The starting design was a 126-residue nanobody against an antibiotic biosynthesis monooxygenase from Pseudomonadota. All structures and binding effects described here were computed, not measured.

Target sequence: MTSKVLTVVAQLTAKPGQEEELGRRLRNMIPPTRVEKGCINYDLHRSNDDPATWMFYENWESKEDLDAHIAAQHFTDFQKVKDEVLAKEMVVQYFSPIKGD

Starting nanobody: QVQLVESGGGLVQPGGSLRLSCAASGFTTETYAKVDLGWFRQAPGQGLEAVAAILAEEGPTYYADSVKGRFTISRDNSKNTLYLQMNSLRAEDTAVYYCAAKRRFESLYERVPTYWGQGTLVTVSS

Predicted structure:
Amino acid sequence: MTSKVLTVVAQLTAKPGQEEELGRRLRNMIPPTRVEKGCINYDLHRSNDDPATWMFYENWESKEDLDAHIAAQHFTDFQKVKDEVLAKEMVVQYFSPIKGD
Amino acid sequence: QVQLVESGGGLVQPGGSLRLSCAASGFTTETYAKVDLGWFRQAPGQGLEAVAAILAEEGPTYYADSVKGRFTISRDNSKNTLYLQMNSLRAEDTAVYYCAAKRRFESLYERVPTYWGQGTLVTVSS
């Protein structure tokens, strides 16, 4: 039984003209995040239908590990200036992985 | 069996430089090349801060805003060693510095720990 693994899907939408800059900032978060305690994966995706839409697919060993990530300097630094590049609030959804038998 | 050992810390005056090293054992050269690496620091009374990170397979690097332009992370996969060149040091850089290593997960059903060194103290003081 995978104890308390938490899946996160976070969608971010760039302002017009900020699509590549959002991507650059999001890519910049990947290296420090992947070394964090409890980070299973931290994978950035871009919508095939809308180049302004980016998505992180993440899995964390626990909610506590995700909470530590949200408090980390590299994440909070992004949050402080997100309005420069985001057209709207980030949409975050949480899931629990279901093991296939 | 994986062990990370930091070295190169010490006392230095403001404006000085230090080079930290983190030697890894328990990896083959091939497996080390596929490991994501980072330097974290912890000042007294504070949590861990990611200072710099470098992903495997010539992936991107990261620097905290507080160190950008002053610190350089690099890795030598032939020696299983990670480096942090720290220039123009400031009192605010005083902390215990830890290296960290994490291989990529291949399945949600495996546990892949982050490996940590024991830390090396850097003190920036007159």

Residues are numbered sequentially along each chain, not by an antibody scheme. The binder's CDR2 loop lay against the helical stretch around target Pro31, while framework Phe40 covered target Val35. CDR3 reached from there to target Ile40, Glu61 and Lys99. Each step was made from the baseline, the best design up to that point, and compared with it.

## Step 1: Ala53

Tryptophan went in place of Ala53, a CDR2 residue resting on target Pro31. According to the model, this likely diminished binding. The variant could not be placed reliably, but the indole ring may have needed more room than the site offered.

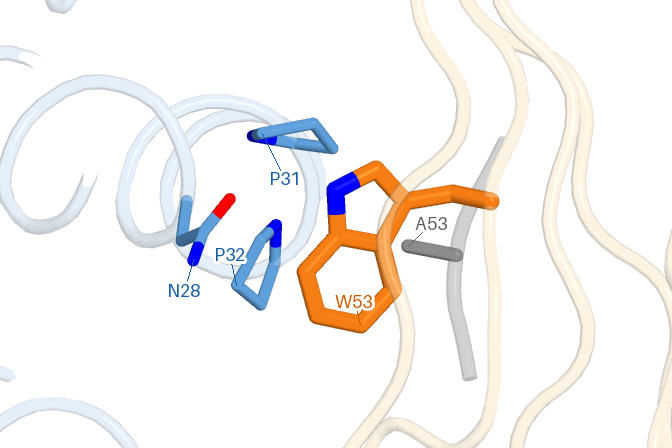
Tryptophan (orange) in place of Ala53 (gray), with target Asn28, Pro31 and Pro32 (blue). Dashes in these pictures mark polar contacts in a single prediction; only those that persist from model to model count as bonds in the text.

## Step 2: Gly38

In CDR1, arginine went in place of Gly38, which grazed target Val35. Given this mutation, the model expected greatly diminished binding. No dependable pose emerged. Glycine has no side chain, so a long, charged one plausibly obstructed the target's approach.

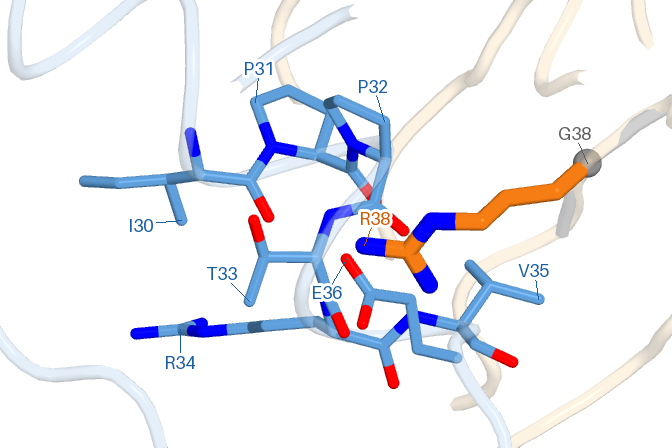
Arginine in place of Gly38, overlaid on the baseline pose beside target Ile30 through Glu36.

## Step 3: Lys102 and Arg104

CDR3 received isoleucine in place of Lys102 and tryptophan in place of Arg104. The lysine had touched target Val35 and Cys39, hydrogen-bonding to the latter's backbone, while the arginine sat near the like-charged target Arg34. Predicted binding worsened sharply, and the pose was uncertain. Isoleucine's side chain cannot donate a hydrogen bond, but either mutation could have been responsible.

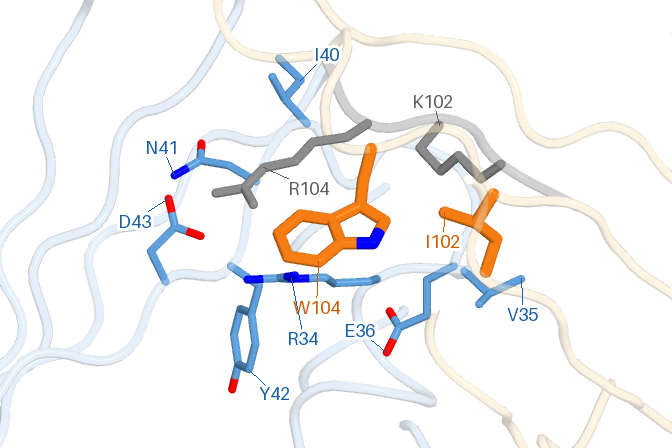
Isoleucine and tryptophan in place of Lys102 and Arg104, overlaid on the baseline pose near target Arg34, Val35 and Ile40.

## Step 4: Asp36

Serine went in place of Asp36, which brushed target Arg34 and Val35 from CDR1. Modelled binding strength seemed lower than the baseline's. There was no reliable pose to explain why, though removing a negative charge near target Arg34 may have contributed.

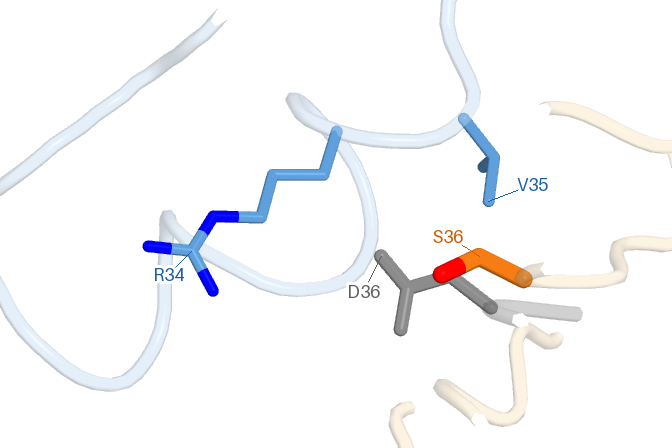
Serine in place of Asp36, with target Arg34 and Val35.

## Step 5: Gly38 and Lys102

Tyrosine in place of Gly38 was paired with leucine in place of Lys102. Both original residues met target Val35, and the lysine also held target Cys39. With these applied, binding was predicted to go down steeply. The model settled on no clear arrangement, leaving crowding by the tyrosine and loss of the lysine's contacts as possible causes.

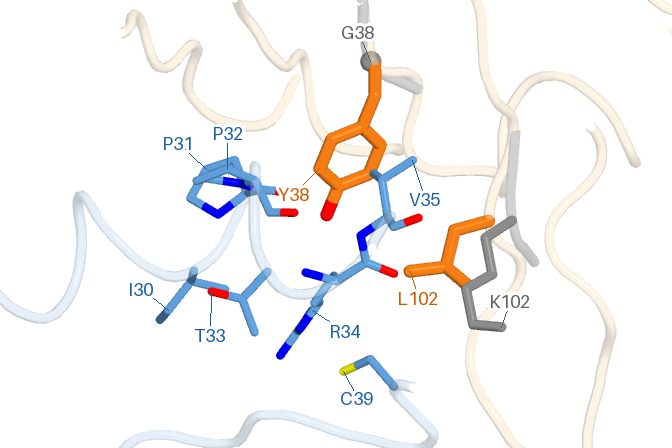
Tyrosine and leucine in place of Gly38 and Lys102, overlaid on the baseline pose near target Pro32, Val35 and Cys39.

## Step 6: Pro60

Leucine went in place of Pro60, which lay against target Pro31 in the binder's CDR2. The model judged this variant better able to bind, and it became the baseline. Leucine kept that contact and also reached target Arg27, suggesting that its longer nonpolar side chain covered more of the helix.

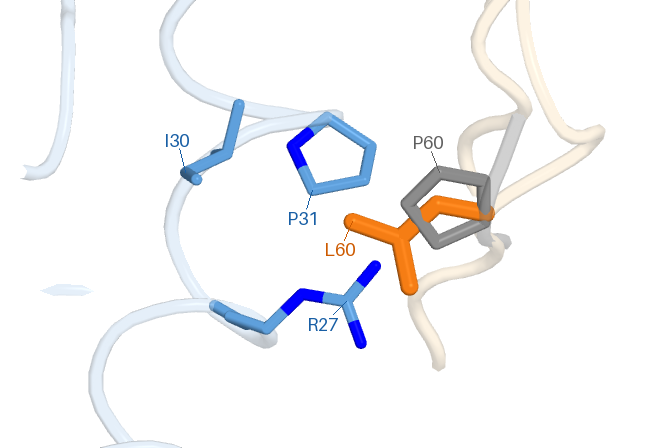
Leucine in place of Pro60, with target Arg27, Ile30 and Pro31.

## Step 7: Leu60 and Ser107

Arginine went in place of Leu60, which covered target Arg27 and Pro31, and glycine in place of Ser107, which skimmed target Ile40. By the model's account, the pair likely diminished binding. Arg60 still touched target Arg27 but brought positive charges together, a plausible penalty, and binder Thr114 lost its hydrogen bond to target Val35. The glycine may also have loosened CDR3.

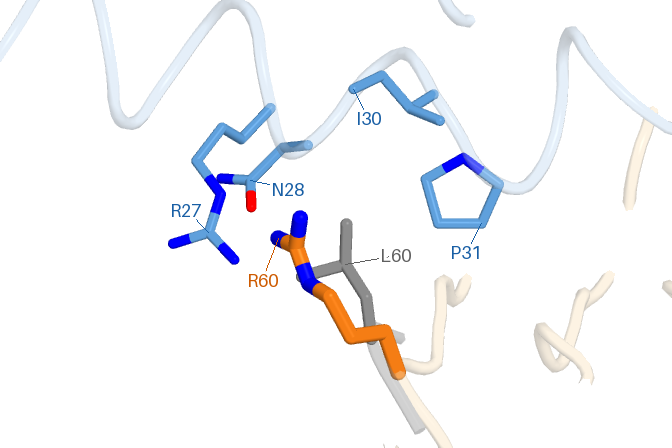
Arginine in place of Leu60, with target Arg27, Asn28, Ile30 and Pro31.

## Step 8: Tyr62 and Leu108

Leucine went in place of Tyr62, which spanned target Asn28, Pro31, Pro32 and His74, and asparagine in place of Leu108, which touched target Asn59. Given both, the model expected much poorer binding. It offered no trustworthy pose, though giving up an aromatic ring and a nonpolar contact together may have weakened both CDR2 and CDR3.

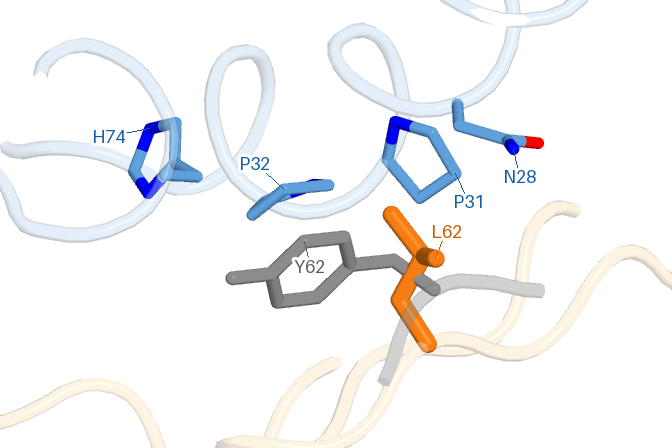
Leucine in place of Tyr62, with target Asn28, Pro31, Pro32 and His74.

## Step 9: Thr61 and Val112

Isoleucine went in place of Thr61, which lightly touched target Asn28 and Pro31, and asparagine in place of Val112, which grazed target Glu61. Computed binding improved, and both mutations were carried forward. The new residues remained peripheral, while binder Leu108 gained contact with target Ile40. The benefit may have been indirect and could not be assigned to either mutation.

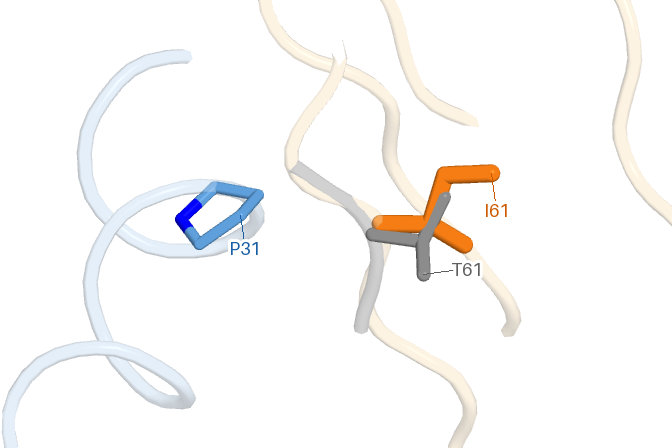
Isoleucine in place of Thr61, with target Pro31.

## Step 10: Phe105

Alanine went in place of Phe105, a CDR3 residue pressed against target Ile40 and Asn41. Predicted binding strength seemed higher, making this the new baseline. Alanine still touched target Ile40, and binder Glu49 and Arg111 gained packing against target Gln73 and Glu61, respectively. Removing the ring perhaps let the binder settle differently, although hydrogen bonds to the target backbone at Glu36 and Cys39 disappeared.

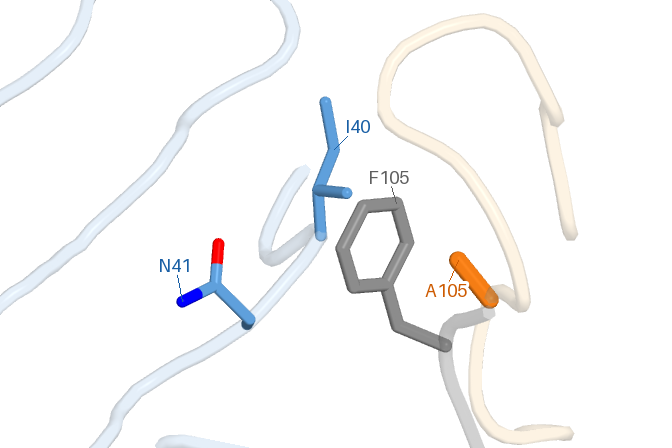
Alanine in place of Phe105, with target Ile40 and Asn41.

## Step 11: Tyr62

Threonine went in place of Tyr62, which still bridged target Asn28, Pro31, Pro32 and His74. With this mutation, binding was expected to go down. Threonine added a hydrogen bond to the backbone of target Asn28 but no longer reached His74. The new bond apparently did not make up for the ring's coverage.

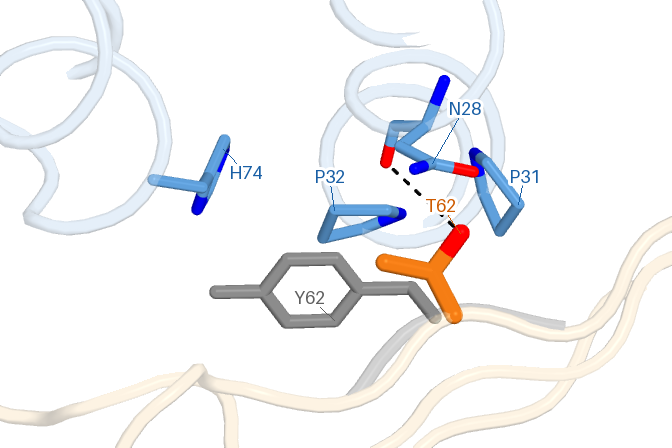
Threonine in place of Tyr62, with target Asn28, Pro31, Pro32 and His74.

## Step 12: Ala105 and Asn112

Tryptophan went in place of Ala105, which sat on target Ile40, and tyrosine in place of Asn112, which just reached target Glu61. The variant was predicted to be far less able to bind. Tryptophan touched both target residues, binder Arg111 lost its packing against Glu61, and the tyrosine found no steady partner. Bulk at position 105 again seemed unfavorable, though the tyrosine may have shared the blame.

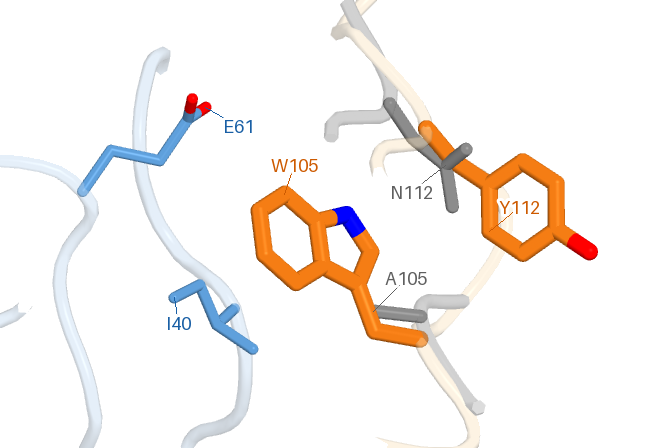
Tryptophan and tyrosine in place of Ala105 and Asn112, with target Ile40 and Glu61.

## Step 13: Asp36 and Gly38

Asparagine in place of Asp36 accompanied leucine in place of Gly38. Both original residues brushed target Val35, and the aspartate also target Arg34. The model indicated that this likely diminished binding greatly. Leucine lodged against target Pro32 and Val35, while CDR2 lost contacts with target Arg27, Pro32 and His74. As with the other large residues at position 38, bulk probably wedged the surfaces apart.

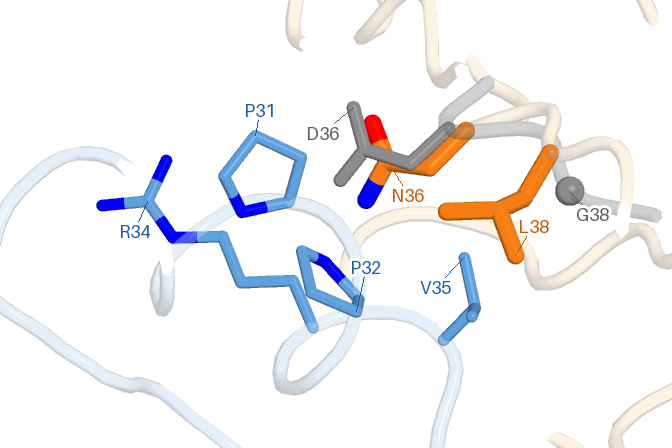
Asparagine and leucine in place of Asp36 and Gly38, with target Pro32, Arg34 and Val35.

## Step 14: Lys102 and Thr114

Leucine went in place of Lys102, which lay on target Val35 and Cys39, and tyrosine in place of Thr114, which hydrogen-bonded to the target's Val35 backbone. Given these, the model expected much weaker binding. Tyrosine kept that bond and met target Glu36 and Lys37, but leucine made only glancing contacts and binder Leu60 lost its packing. Lysine's reach may have mattered, though it was never changed alone.

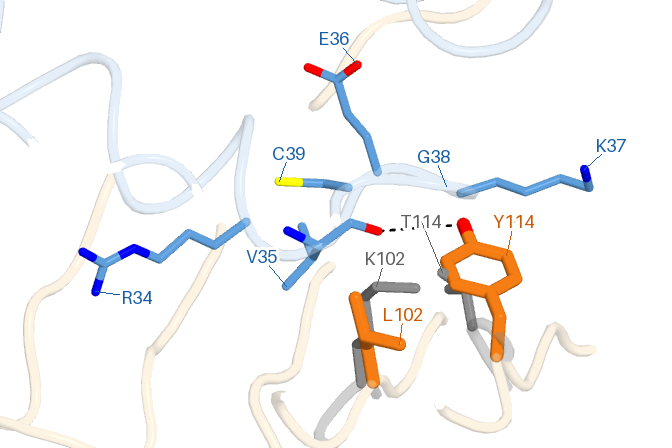
Leucine and tyrosine in place of Lys102 and Thr114, with target Arg34 through Cys39.

## Step 15: Arg104

Glutamine went in place of Arg104, whose positive charge lay near target Arg34. Predicted binding held about level, and the baseline kept its arginine. Glutamine rested against target Arg34 without the repulsion, so the contacts did not explain the lack of a gain.

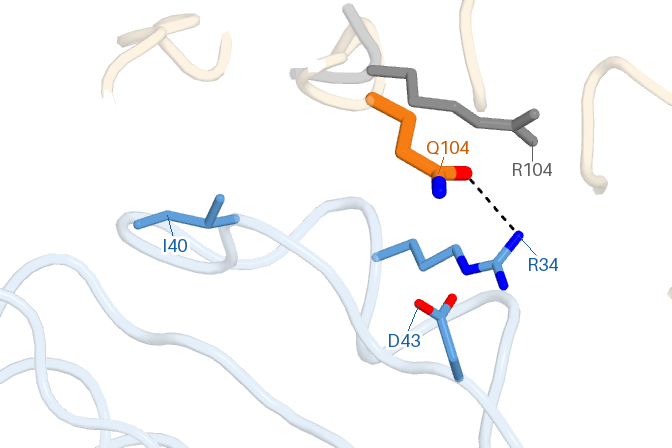
Glutamine in place of Arg104, with target Arg34, Ile40 and Asp43.

## Step 16: Tyr62

Tryptophan went in place of Tyr62, over target Asn28, Pro31, Pro32 and His74. Computed binding strength seemed far lower than the baseline's. Tryptophan touched the same residues, but binder Glu49, Ala53 and Leu60 lost contact with target Gln73, Pro32 and Arg27, respectively. The larger ring probably fitted at its neighbors' expense.

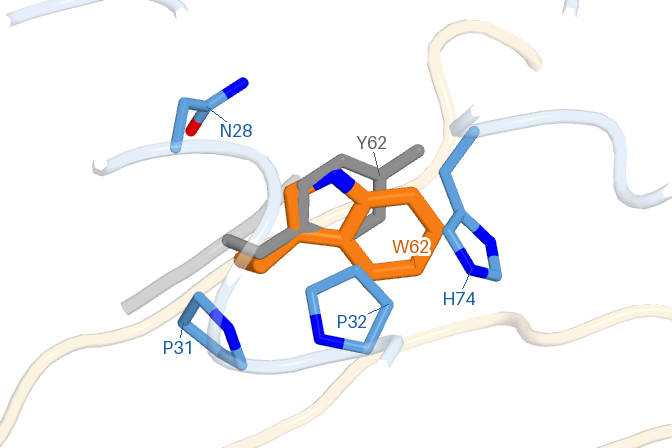
Tryptophan in place of Tyr62, with target Asn28, Pro31, Pro32 and His74.

## Step 17: Asp36 and Leu55

Asparagine went in place of Asp36, at the edge of target Arg34 and Val35, and aspartate in place of Leu55, which covered target Ile30, Pro31 and Arg34. With both applied, binding was predicted to go up, and both were kept. Asp55 and nearby binder Glu57 formed salt bridges with target Arg34, and Asn36 packed against it. Better charge pairing was the likely reason, although neither mutation was tested alone.

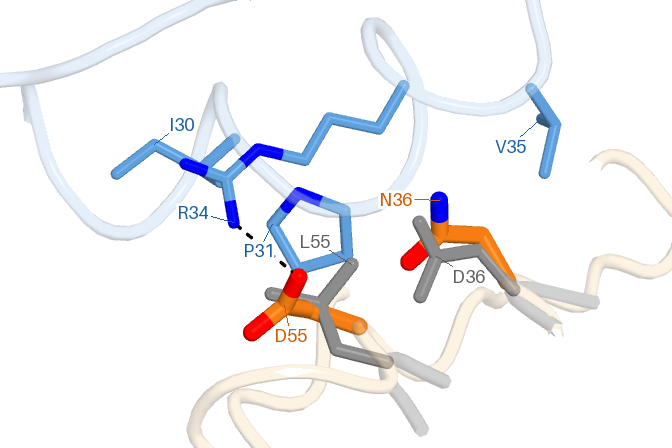
Asparagine and aspartate in place of Asp36 and Leu55, with target Ile30, Pro31, Arg34 and Val35.

## The resulting design

The step 17 variant ranked best, with a confidently modelled interface and far better predicted binding than the start. It carried Asn36, Asp55, Leu60, Ile61, Ala105 and Asn112.

Final nanobody: QVQLVESGGGLVQPGGSLRLSCAASGFTTETYAKVNLGWFRQAPGQGLEAVAAIDAEEGLIYYADSVKGRFTISRDNSKNTLYLQMNSLRAEDTAVYYCAAKRRAESLYERNPTYWGQGTLVTVSS

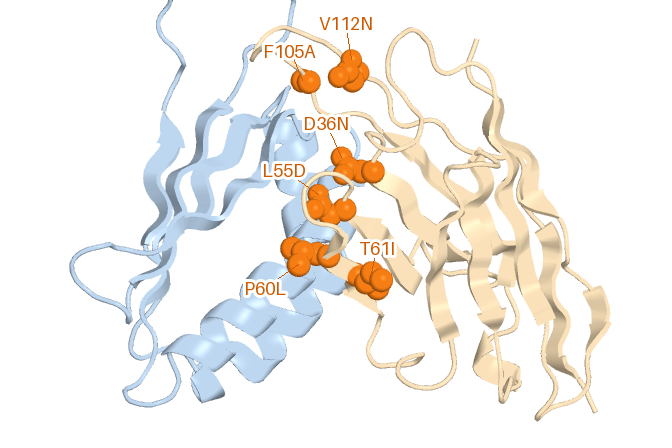
The final complex, with the target pale blue, the binder pale orange and side chains that differ from the start as orange spheres.

The predictions favored a close fit to the target's Arg27 to Val35 stretch. On the binder, that meant nonpolar leucine at 60, tyrosine at 62 reaching target His74, and acidic residues at 55 and 57 facing target Arg34. In CDR3, the favored design kept a long lysine at 102 and an arginine at 111 paired with target Glu61.

Small residues were preferred at binder positions 38, 53 and 105. The predictions argued against bulk there, against the smaller and larger substitutes tried for Tyr62 and, less certainly because the mutations were paired, against positive charge at 60 or a branched nonpolar residue at 102.